# Shaping a minibinder against Nigrin b

The target is Nigrin b from Actinomycetes, possibly a single domain of it, and the binder is a 74-residue miniprotein. All structures and outcomes here are model predictions, and experiments could tell a different story.

Target sequence: MSNGGANQQWDFRSTGSGWVQLINRNSGRCLDVASGSIADGADIIQYTCGTGGNQRWQWLPTGGYYQLKARHSGGCLTLAADAVDLEQATCATGATTRQWSRA

Starting design: QVYRAPPPVTVERDGNGREHLKFAASGPGSSLEIESLSRRQRRAILLYLYIYLAEAEDDPEFARAIREAIRAVQ

Co-folded model of the target and the binder:
Amino acid sequence: MSNGGANQQWDFRSTGSGWVQLINRNSGRCLDVASGSIADGADIIQYTCGTGGNQRWQWLPTGGYYQLKARHSGGCLTLAADAVDLEQATCATGATTRQWSRA
Amino acid sequence: QVYRAPPPVTVERDGNGREHLKFAASGPGSSLEIESLSRRQRRAILLYLYIYLAEAEDDPEFARAIREAIRAVQ
Repeated sequence: MSNGGANQQWDFRSTGSGWVQLINRNSGRCLDVASGSIADGADIIQYTCGTGGNQRWQWLPTGGYYQLKARHSGGCLTLAADAVDLEQATCATGATTRQWSRA
Repeated sequence: QVYRAPPPVTVERDGNGREHLKFAASGPGSSLEIESLSRRQRRAILLYLYIYLAEAEDDPEFARAIREAIRAVQ
């Protein structure tokens, strides 16, 4: 049983030029790509809000859905293949329309 | 201006009434049976869904789909 659903609400806050921070309403911390890594597989964490591009996100329309792109890397918020963690990964492109329609 | 797209996840029922998550974008390549998810998987999926919900709050159709998935996973 999980009671964390209501505690995981997020607010977005504009930081200009179409970029936002996502701030956890409970912790006050920001969605962050760990260590500013640009690598695929980099962990997604909550961390003290700051000015780095690894805490700046933009909603990216992609072939029939939206992705959340990190400014520092150009990578996207992704649920890992085994669904046990969130990670940064290369954003999907137009081919996702085919994958999306099969889902 | 905003392109209206299906939500990143939907809940579907199979022939036995079991619910599955179907993801539209990155992540699992197929569906996940909700009853079989581990606690760690549920936590990661809920985090993912709540992040998308923040974007969807001004879009009732997206918000409804995401909230349905959250309810099913909890």

The starting design lays its first helix across the target. Binder Arg40 to Ile45 meet the target loop around Val84, while binder Leu47 to Glu55 cover a hydrophobic surface that includes target Trp10, Trp59, Leu77 and Leu86. Binder loops and the second helix reach target Tyr65 and Tyr66.

Every mutation is in the binder. Each variant is built on the current lead, initially the starting design, and compared with it.

## Along the first helix

Problem: Glutamate 55 lies against target Trp59 and hydrogen-bonds to it. Would mutating glutamate 55 to glutamine give a better predicted binder?

Solution: No, an equivalent one, so the lead stays. The binder shifts, and Gln55 touches target Leu22, Trp59 and Leu68 without the hydrogen bond. The added packing may offset that loss.

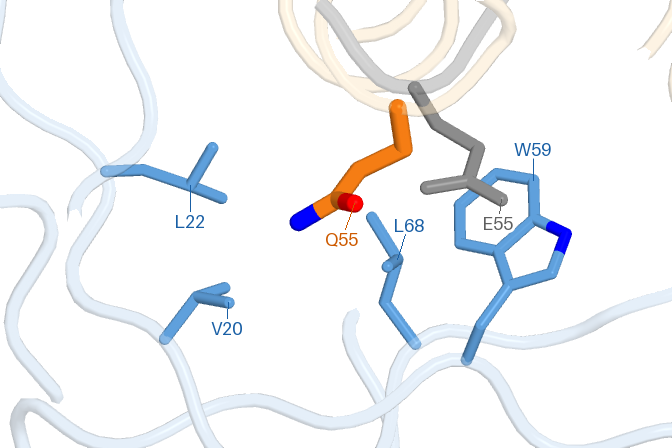
Glutamate 55 to glutamine, with the old side chain gray, the new one orange, and target Val20, Leu22, Trp59 and Leu68 blue. Dashes in these pictures mark polar contacts in a single prediction; the text goes by what most predictions agree on, which may be fewer bonds.

Problem: Alanine 5 grazes target Gly64 and Tyr65, alanine 44 meets Val84 and Asp85, and isoleucine 45 meets Leu79 and Ala83. Do alanine 5 to tyrosine, alanine 44 to tryptophan and isoleucine 45 to aspartate favour binding or disfavour it?

Solution: They strongly disfavour it in the prediction, which cannot place the binder reliably. Tryptophan may overcrowd a tight spot, and aspartate probably suits the nonpolar neighbours poorly.

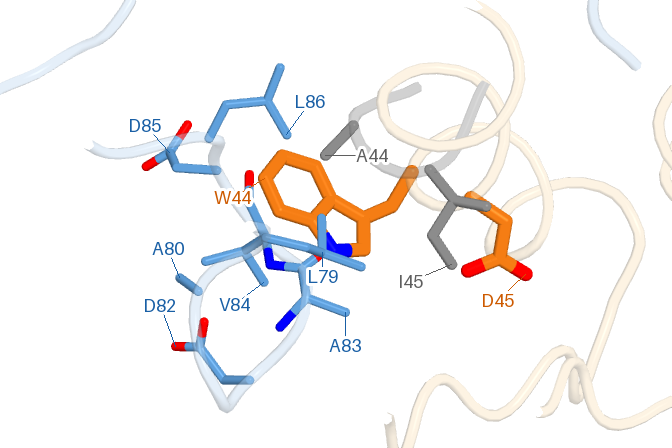
Alanine 44 to tryptophan and isoleucine 45 to aspartate, overlaid on the earlier pose near target Leu79 and Ala83 to Asp85.

Problem: Alanine 44 faces target Val84 and Asp85, leucine 47 covers Trp10 and Leu86, and glutamine 74 has no lasting contact. Would alanine 44 to aspartate, leucine 47 to lysine and glutamine 74 to methionine help or hurt?

Solution: They are predicted to hurt badly, leaving no trustworthy binding mode. Plausibly the new aspartate repels target Asp85, while lysine brings charge onto a hydrophobic patch.

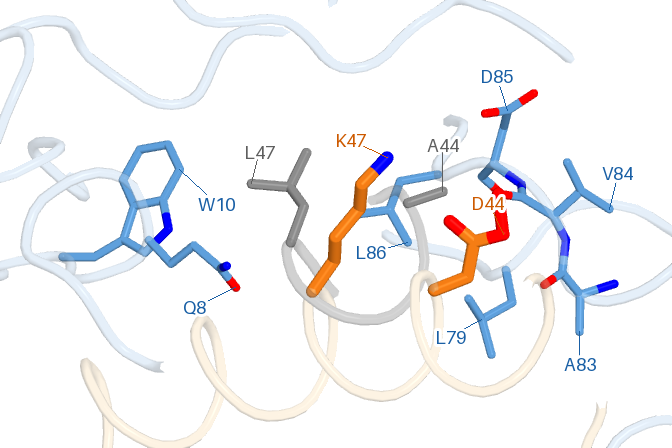
Alanine 44 to aspartate and leucine 47 to lysine, near target Trp10, Val84, Asp85 and Leu86.

## The binder's loops and the helix beside them

Problem: Alanine 5 skims target Gly64 and Tyr65, glycine 27 stays clear of the target, and leucine 32 touches Ala83. What is the effect of alanine 5 to asparagine, glycine 27 to leucine and leucine 32 to phenylalanine?

Solution: Neutral, as modelled, and the lead is unchanged. In a shifted pose, Asn5 meets target Gly64, Phe32 spans target Ala81 to Ala83, and Leu27 remains unengaged. Such peripheral contacts seem to add little.

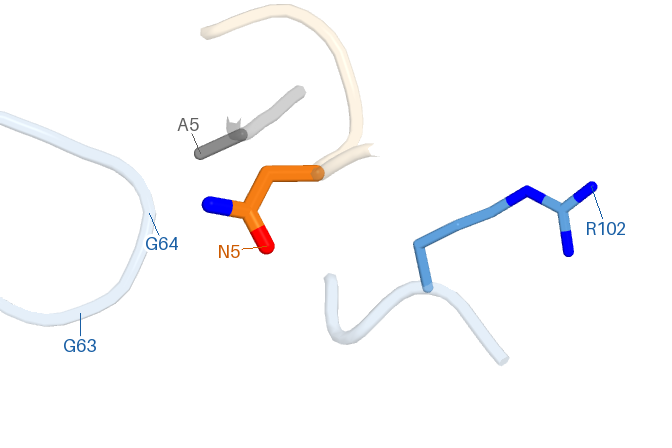
Alanine 5 to asparagine near target Gly63 and Gly64, with the old binder overlaid on the new pose.

Problem: Tyrosine 3 brushes target Tyr66, and isoleucine 51 sits among Trp10, Leu31 and Leu77. Tyrosine 52 rests on target Trp59 and hydrogen-bonds to the Tyr66 backbone. Would tyrosine 3 to arginine, isoleucine 51 to leucine and tyrosine 52 to valine make a better binder?

Solution: No, a far worse one by prediction, with no dependable docking. Valine removes the ring beside target Trp59, and leucine may fit the pocket less well than isoleucine.

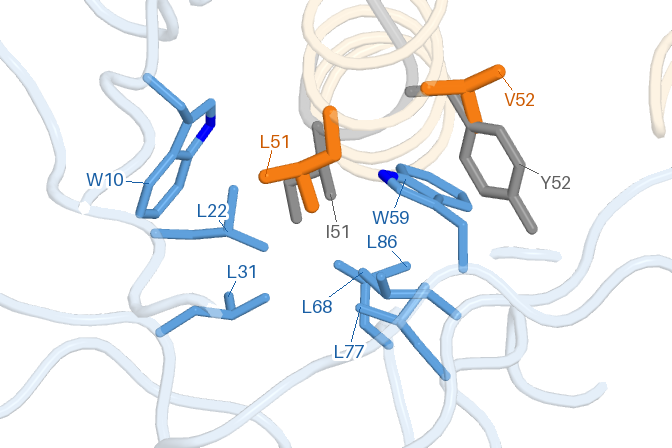
Isoleucine 51 to leucine and tyrosine 52 to valine, near target Trp10, Leu31, Trp59 and Leu77.

Problem: Alanine 25 touches target Tyr65, leucine 32 touches Ala83, and tyrosine 52 bridges Trp59 and the Tyr66 backbone. Do alanine 25 to glycine, leucine 32 to valine and tyrosine 52 to histidine favour binding or disfavour it?

Solution: They disfavour predicted binding. The binder moves, Gly25 forms a backbone hydrogen bond to target Tyr65, and Val32 loses contact. His52 keeps both of tyrosine's interactions, so the cost may lie in reduced hydrophobic surface.

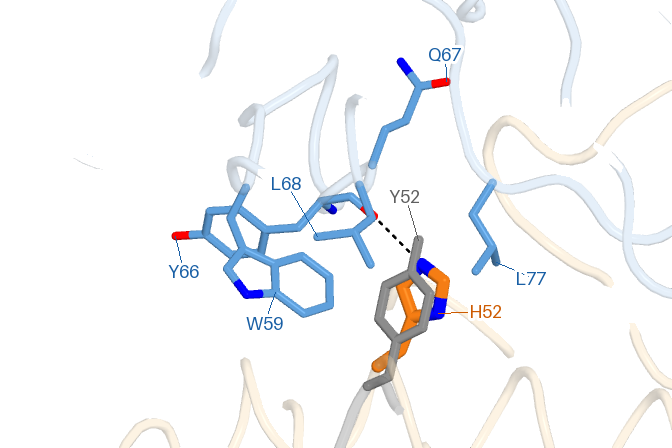
Tyrosine 52 to histidine, beside target Trp59 and Tyr66.

Problem: Arginine 40 touches target Val84, hydrogen-bonds to its backbone and forms a salt bridge with Asp85. Leucine 47 covers target Trp10 and Leu86, and tyrosine 50 meets Gln8. Would arginine 40 to phenylalanine, leucine 47 to phenylalanine and tyrosine 50 to arginine help or hurt?

Solution: They are expected to hurt severely, and the model finds no convincing placement. A rigid ring may be too bulky at position 47, though either other mutation could contribute.

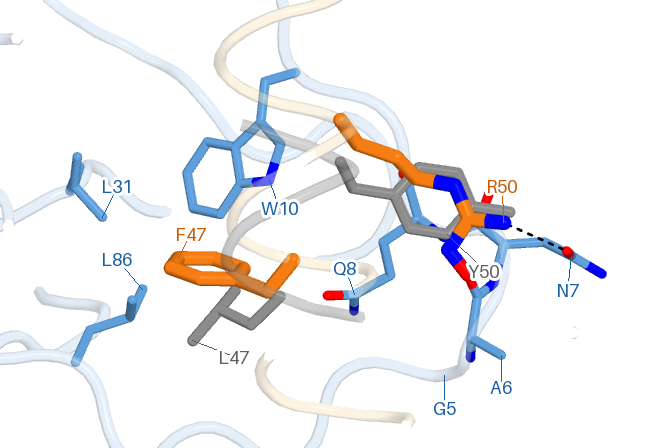
Tyrosine 50 to arginine and leucine 47 to phenylalanine, near target Gln8, Trp10 and Leu86.

Problem: Glutamate 12 is away from the interface, leucine 32 meets target Ala83, and arginine 40 engages Val84 and Asp85. What is the effect of glutamate 12 to lysine, leucine 32 to phenylalanine and arginine 40 to aspartate?

Solution: Neutral in the prediction, so the starting design still leads. Lys12 stays unengaged, Phe32 reaches target Asp82 and Ala83, and Asp40 only grazes target Ala83 and Val84. The salt bridge appears dispensable, perhaps because water competes for exposed charges.

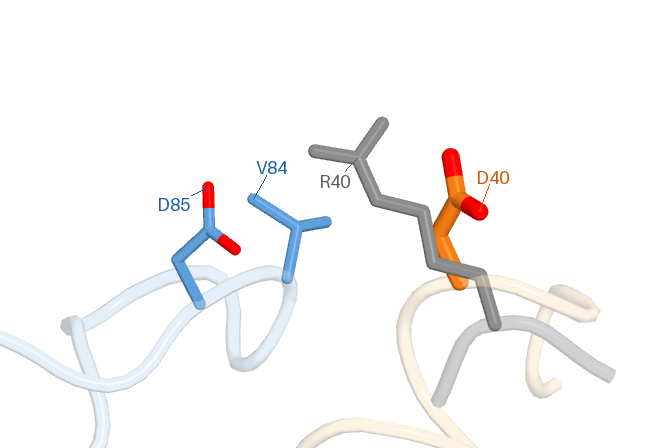
Arginine 40 to aspartate, beside target Val84 and Asp85.

## Around the target's Trp59 and Trp10

Problem: Alanine 5 lightly touches target Gly64 and Tyr65, serine 26 has no regular partner, and glutamate 55 hydrogen-bonds to Trp59. Would alanine 5 to tyrosine, serine 26 to aspartate and glutamate 55 to leucine give a better binder?

Solution: Yes, a better predicted binder, and it becomes the current lead. In an adjusted pose, Tyr5 lies against target Pro61, Gly64 and Tyr66, Asp26 skims target Thr96, and Leu55 nestles among target Phe12, Leu22, Trp59 and Leu68. Binder Phe62 gains target Trp59, while binder Tyr52 loses its hydrogen bond. Broader hydrophobic packing probably helps, but the credit cannot be divided.

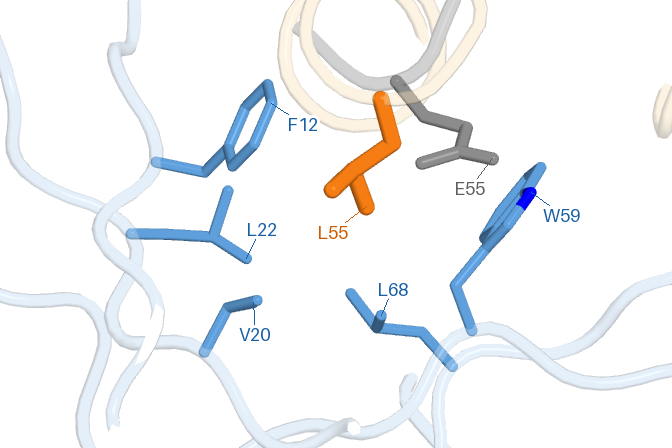
Glutamate 55 to leucine, among target Phe12, Leu22, Trp59 and Leu68.

Problem: Glutamate 57, in the loop after the first helix, makes no consistent target contact. Does glutamate 57 to arginine favour binding or disfavour it?

Solution: It favours predicted binding and is carried forward. Arg57 lies near target Arg25, a pairing that should repel, and binder Gln74 newly touches target Asn3. These contacts do not readily explain the gain.

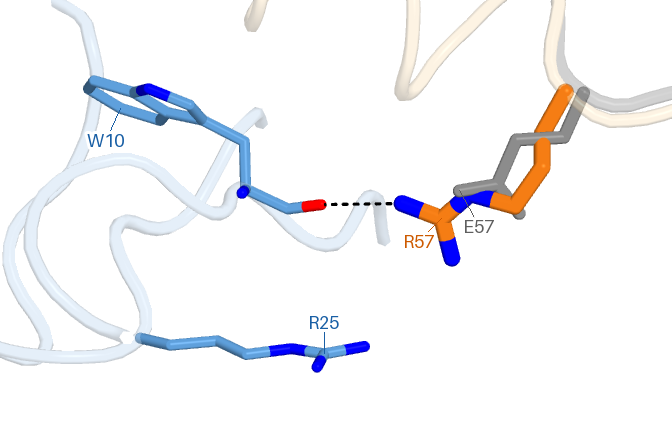
Glutamate 57 to arginine, near target Trp10 and Arg25.

Problem: Phenylalanine 23 touches target Leu79, leucine 47 covers Trp10 and Leu86, and arginine 57 neighbours Arg25. Would phenylalanine 23 to methionine, leucine 47 to methionine and arginine 57 to alanine help or hurt?

Solution: They hurt, the model predicts. Both methionines keep the old partners, while Ala57 sits clear of the target. Flexible methionines may pack less snugly, or losing the arginine may undo its benefit.

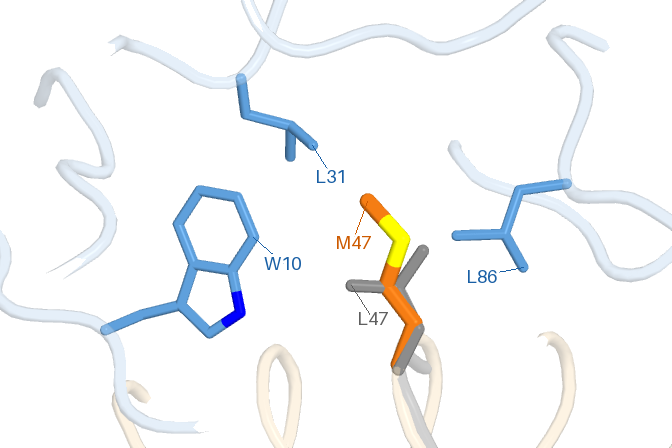
Leucine 47 to methionine, beside target Trp10, Leu31 and Leu86.

Problem: In the current lead, tyrosine 3 rests on target Trp100 and shares a backbone hydrogen bond with Ser101. Tyrosine 50 meets target Gln8, and glutamate 61 has no stable contact. What is the effect of tyrosine 3 to asparagine, tyrosine 50 to valine and glutamate 61 to phenylalanine?

Solution: Strongly negative, as computed. The binder repositions, Asn3 loses the target, Val50 touches target Trp10 instead of Gln8, and Phe61 finds no partner. Removing the aromatic rings at the interface's edges may loosen the fit.

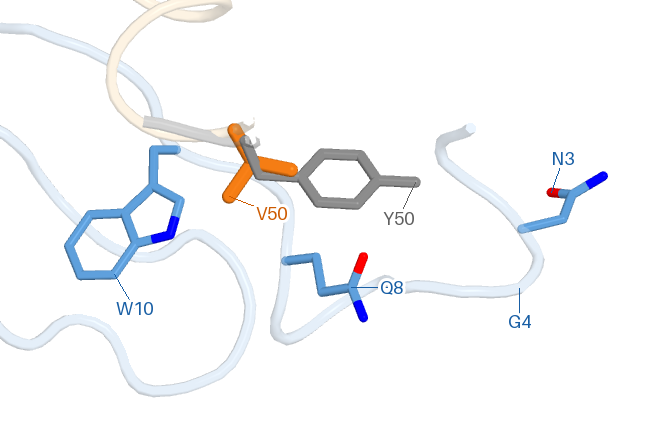
Tyrosine 50 to valine, near target Gly4, Gln8 and Trp10.

## The hydrophobic centre and its rim

Problem: Alanine 24 touches target Tyr65, and tyrosine 52 rests on Trp59. Tyrosine 48 hydrogen-bonds to the target Leu77 backbone and contacts Leu77, Thr78, Leu79 and Leu86. Would alanine 24 to proline, tyrosine 48 to leucine and tyrosine 52 to phenylalanine make a better binder?

Solution: Yes, by prediction, and this becomes the current lead. Pro24 keeps target Tyr65, Phe52 keeps target Trp59, and Leu48 touches only target Leu77 and Leu86. Shedding hydroxyl groups may make burial easier, and proline may stiffen its loop, but none is tested alone.

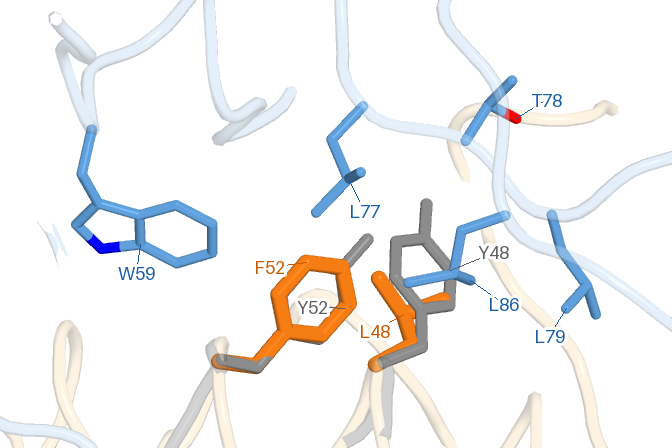
Tyrosine 48 to leucine and tyrosine 52 to phenylalanine, near target Trp59, Leu77 and Leu86.

Problem: Proline 24 meets target Tyr65, leucine 32 meets Ala83, and isoleucine 51 sits among Trp10, Leu31 and Leu77. Do proline 24 to glycine, leucine 32 to phenylalanine and isoleucine 51 to valine favour binding or disfavour it?

Solution: They heavily disfavour modelled binding. Gly24 hardly reaches target Tyr65, Val51 loses target Leu77, and Phe32 adds target Leu79. Since Phe32 appears in neutral variants earlier, a looser loop or an underfilled pocket seems the likelier cause.

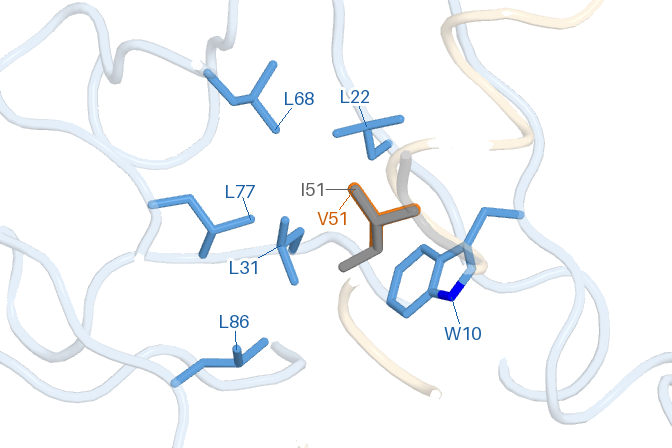
Isoleucine 51 to valine, among target Trp10, Leu31 and Leu77.

Problem: Phenylalanine 23 touches target Leu79, leucine 32 touches Ala83, and alanine 54 lies against Trp10. Would phenylalanine 23 to methionine, leucine 32 to aspartate and alanine 54 to glycine help or hurt?

Solution: They hurt greatly in the prediction, and the binder's position becomes uncertain. Glycine may weaken the helix and leave a gap over target Trp10, while aspartate replaces a nonpolar contact with charge.

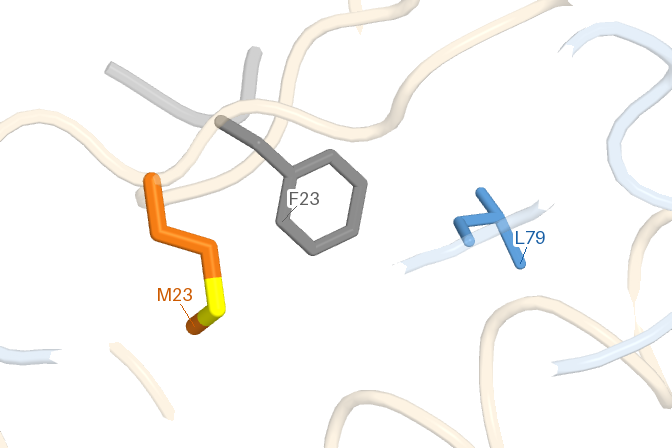
Phenylalanine 23 to methionine, overlaid on the earlier pose beside target Leu79.

Problem: Proline 6 meets target Tyr65, arginine 39 is unengaged, and leucine 55 contacts Leu22, Trp59 and Leu68. What is the effect of proline 6 to phenylalanine, arginine 39 to tryptophan and leucine 55 to tyrosine?

Solution: Sharply negative, the model suggests. Phe6 makes a backbone hydrogen bond with target Gly64, and Trp39 finds no partner. Tyr55 keeps target Trp59 and Leu68 but trades Leu22 for Val20 and Gln58, suggesting it is too large for leucine's seat.

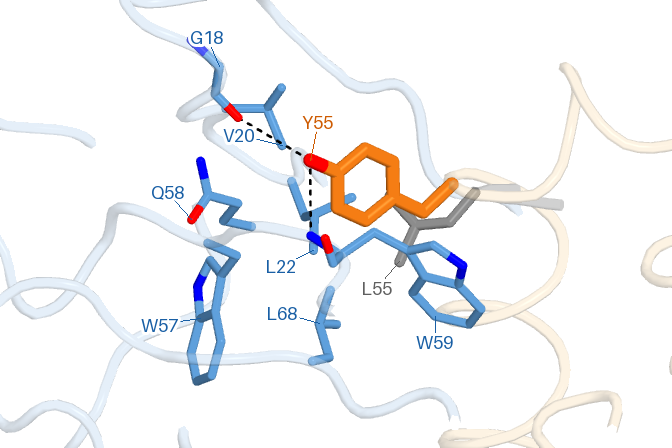
Leucine 55 to tyrosine, near target Val20, Leu22, Gln58, Trp59 and Leu68.

## What the target wants

The best design overall carries binder Tyr5, Pro24, Asp26, Leu48, Phe52, Leu55 and Arg57. It is predicted to bind far better than the start, with a confidently modelled interface.

Final design: QVYRYPPPVTVERDGNGREHLKFPADGPGSSLEIESLSRRQRRAILLLLYIFLALARDDPEFARAIREAIRAVQ

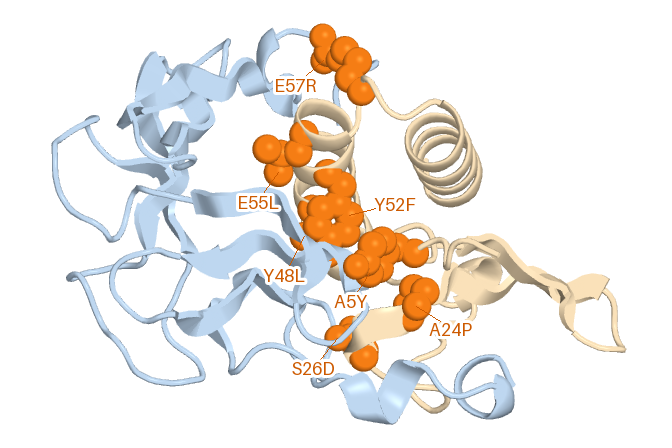
The final complex, with the target pale blue, the binder pale orange and side chains that differ from the start as orange spheres.

The predictions favour a closely fitted hydrophobic helix face. Binder Leu47, Leu48 and Ile51 cover target Trp10, Leu31, Leu77 and Leu86, while binder Phe52 and Leu55 flank target Trp59. Small alanines suit binder positions 44 and 54, with nonpolar side chains at 23 and 45. At the rim, binder Tyr5 and Pro24 meet the target's Pro61 to Tyr66 stretch, and binder Tyr50 meets target Gln8. Arginine beats glutamate at binder position 57, for unclear reasons.

Most mutations are tested in groups, so the warnings are inferences. The predictions argue against charge at binder positions 44, 45 and 47, oversized rings at 44, 47 and 55, glycine at 24 and 54, and shrinking 51 or 52 to valine. Above all, they favour nonpolar side chains of the right size over preserving every hydrogen bond or salt bridge.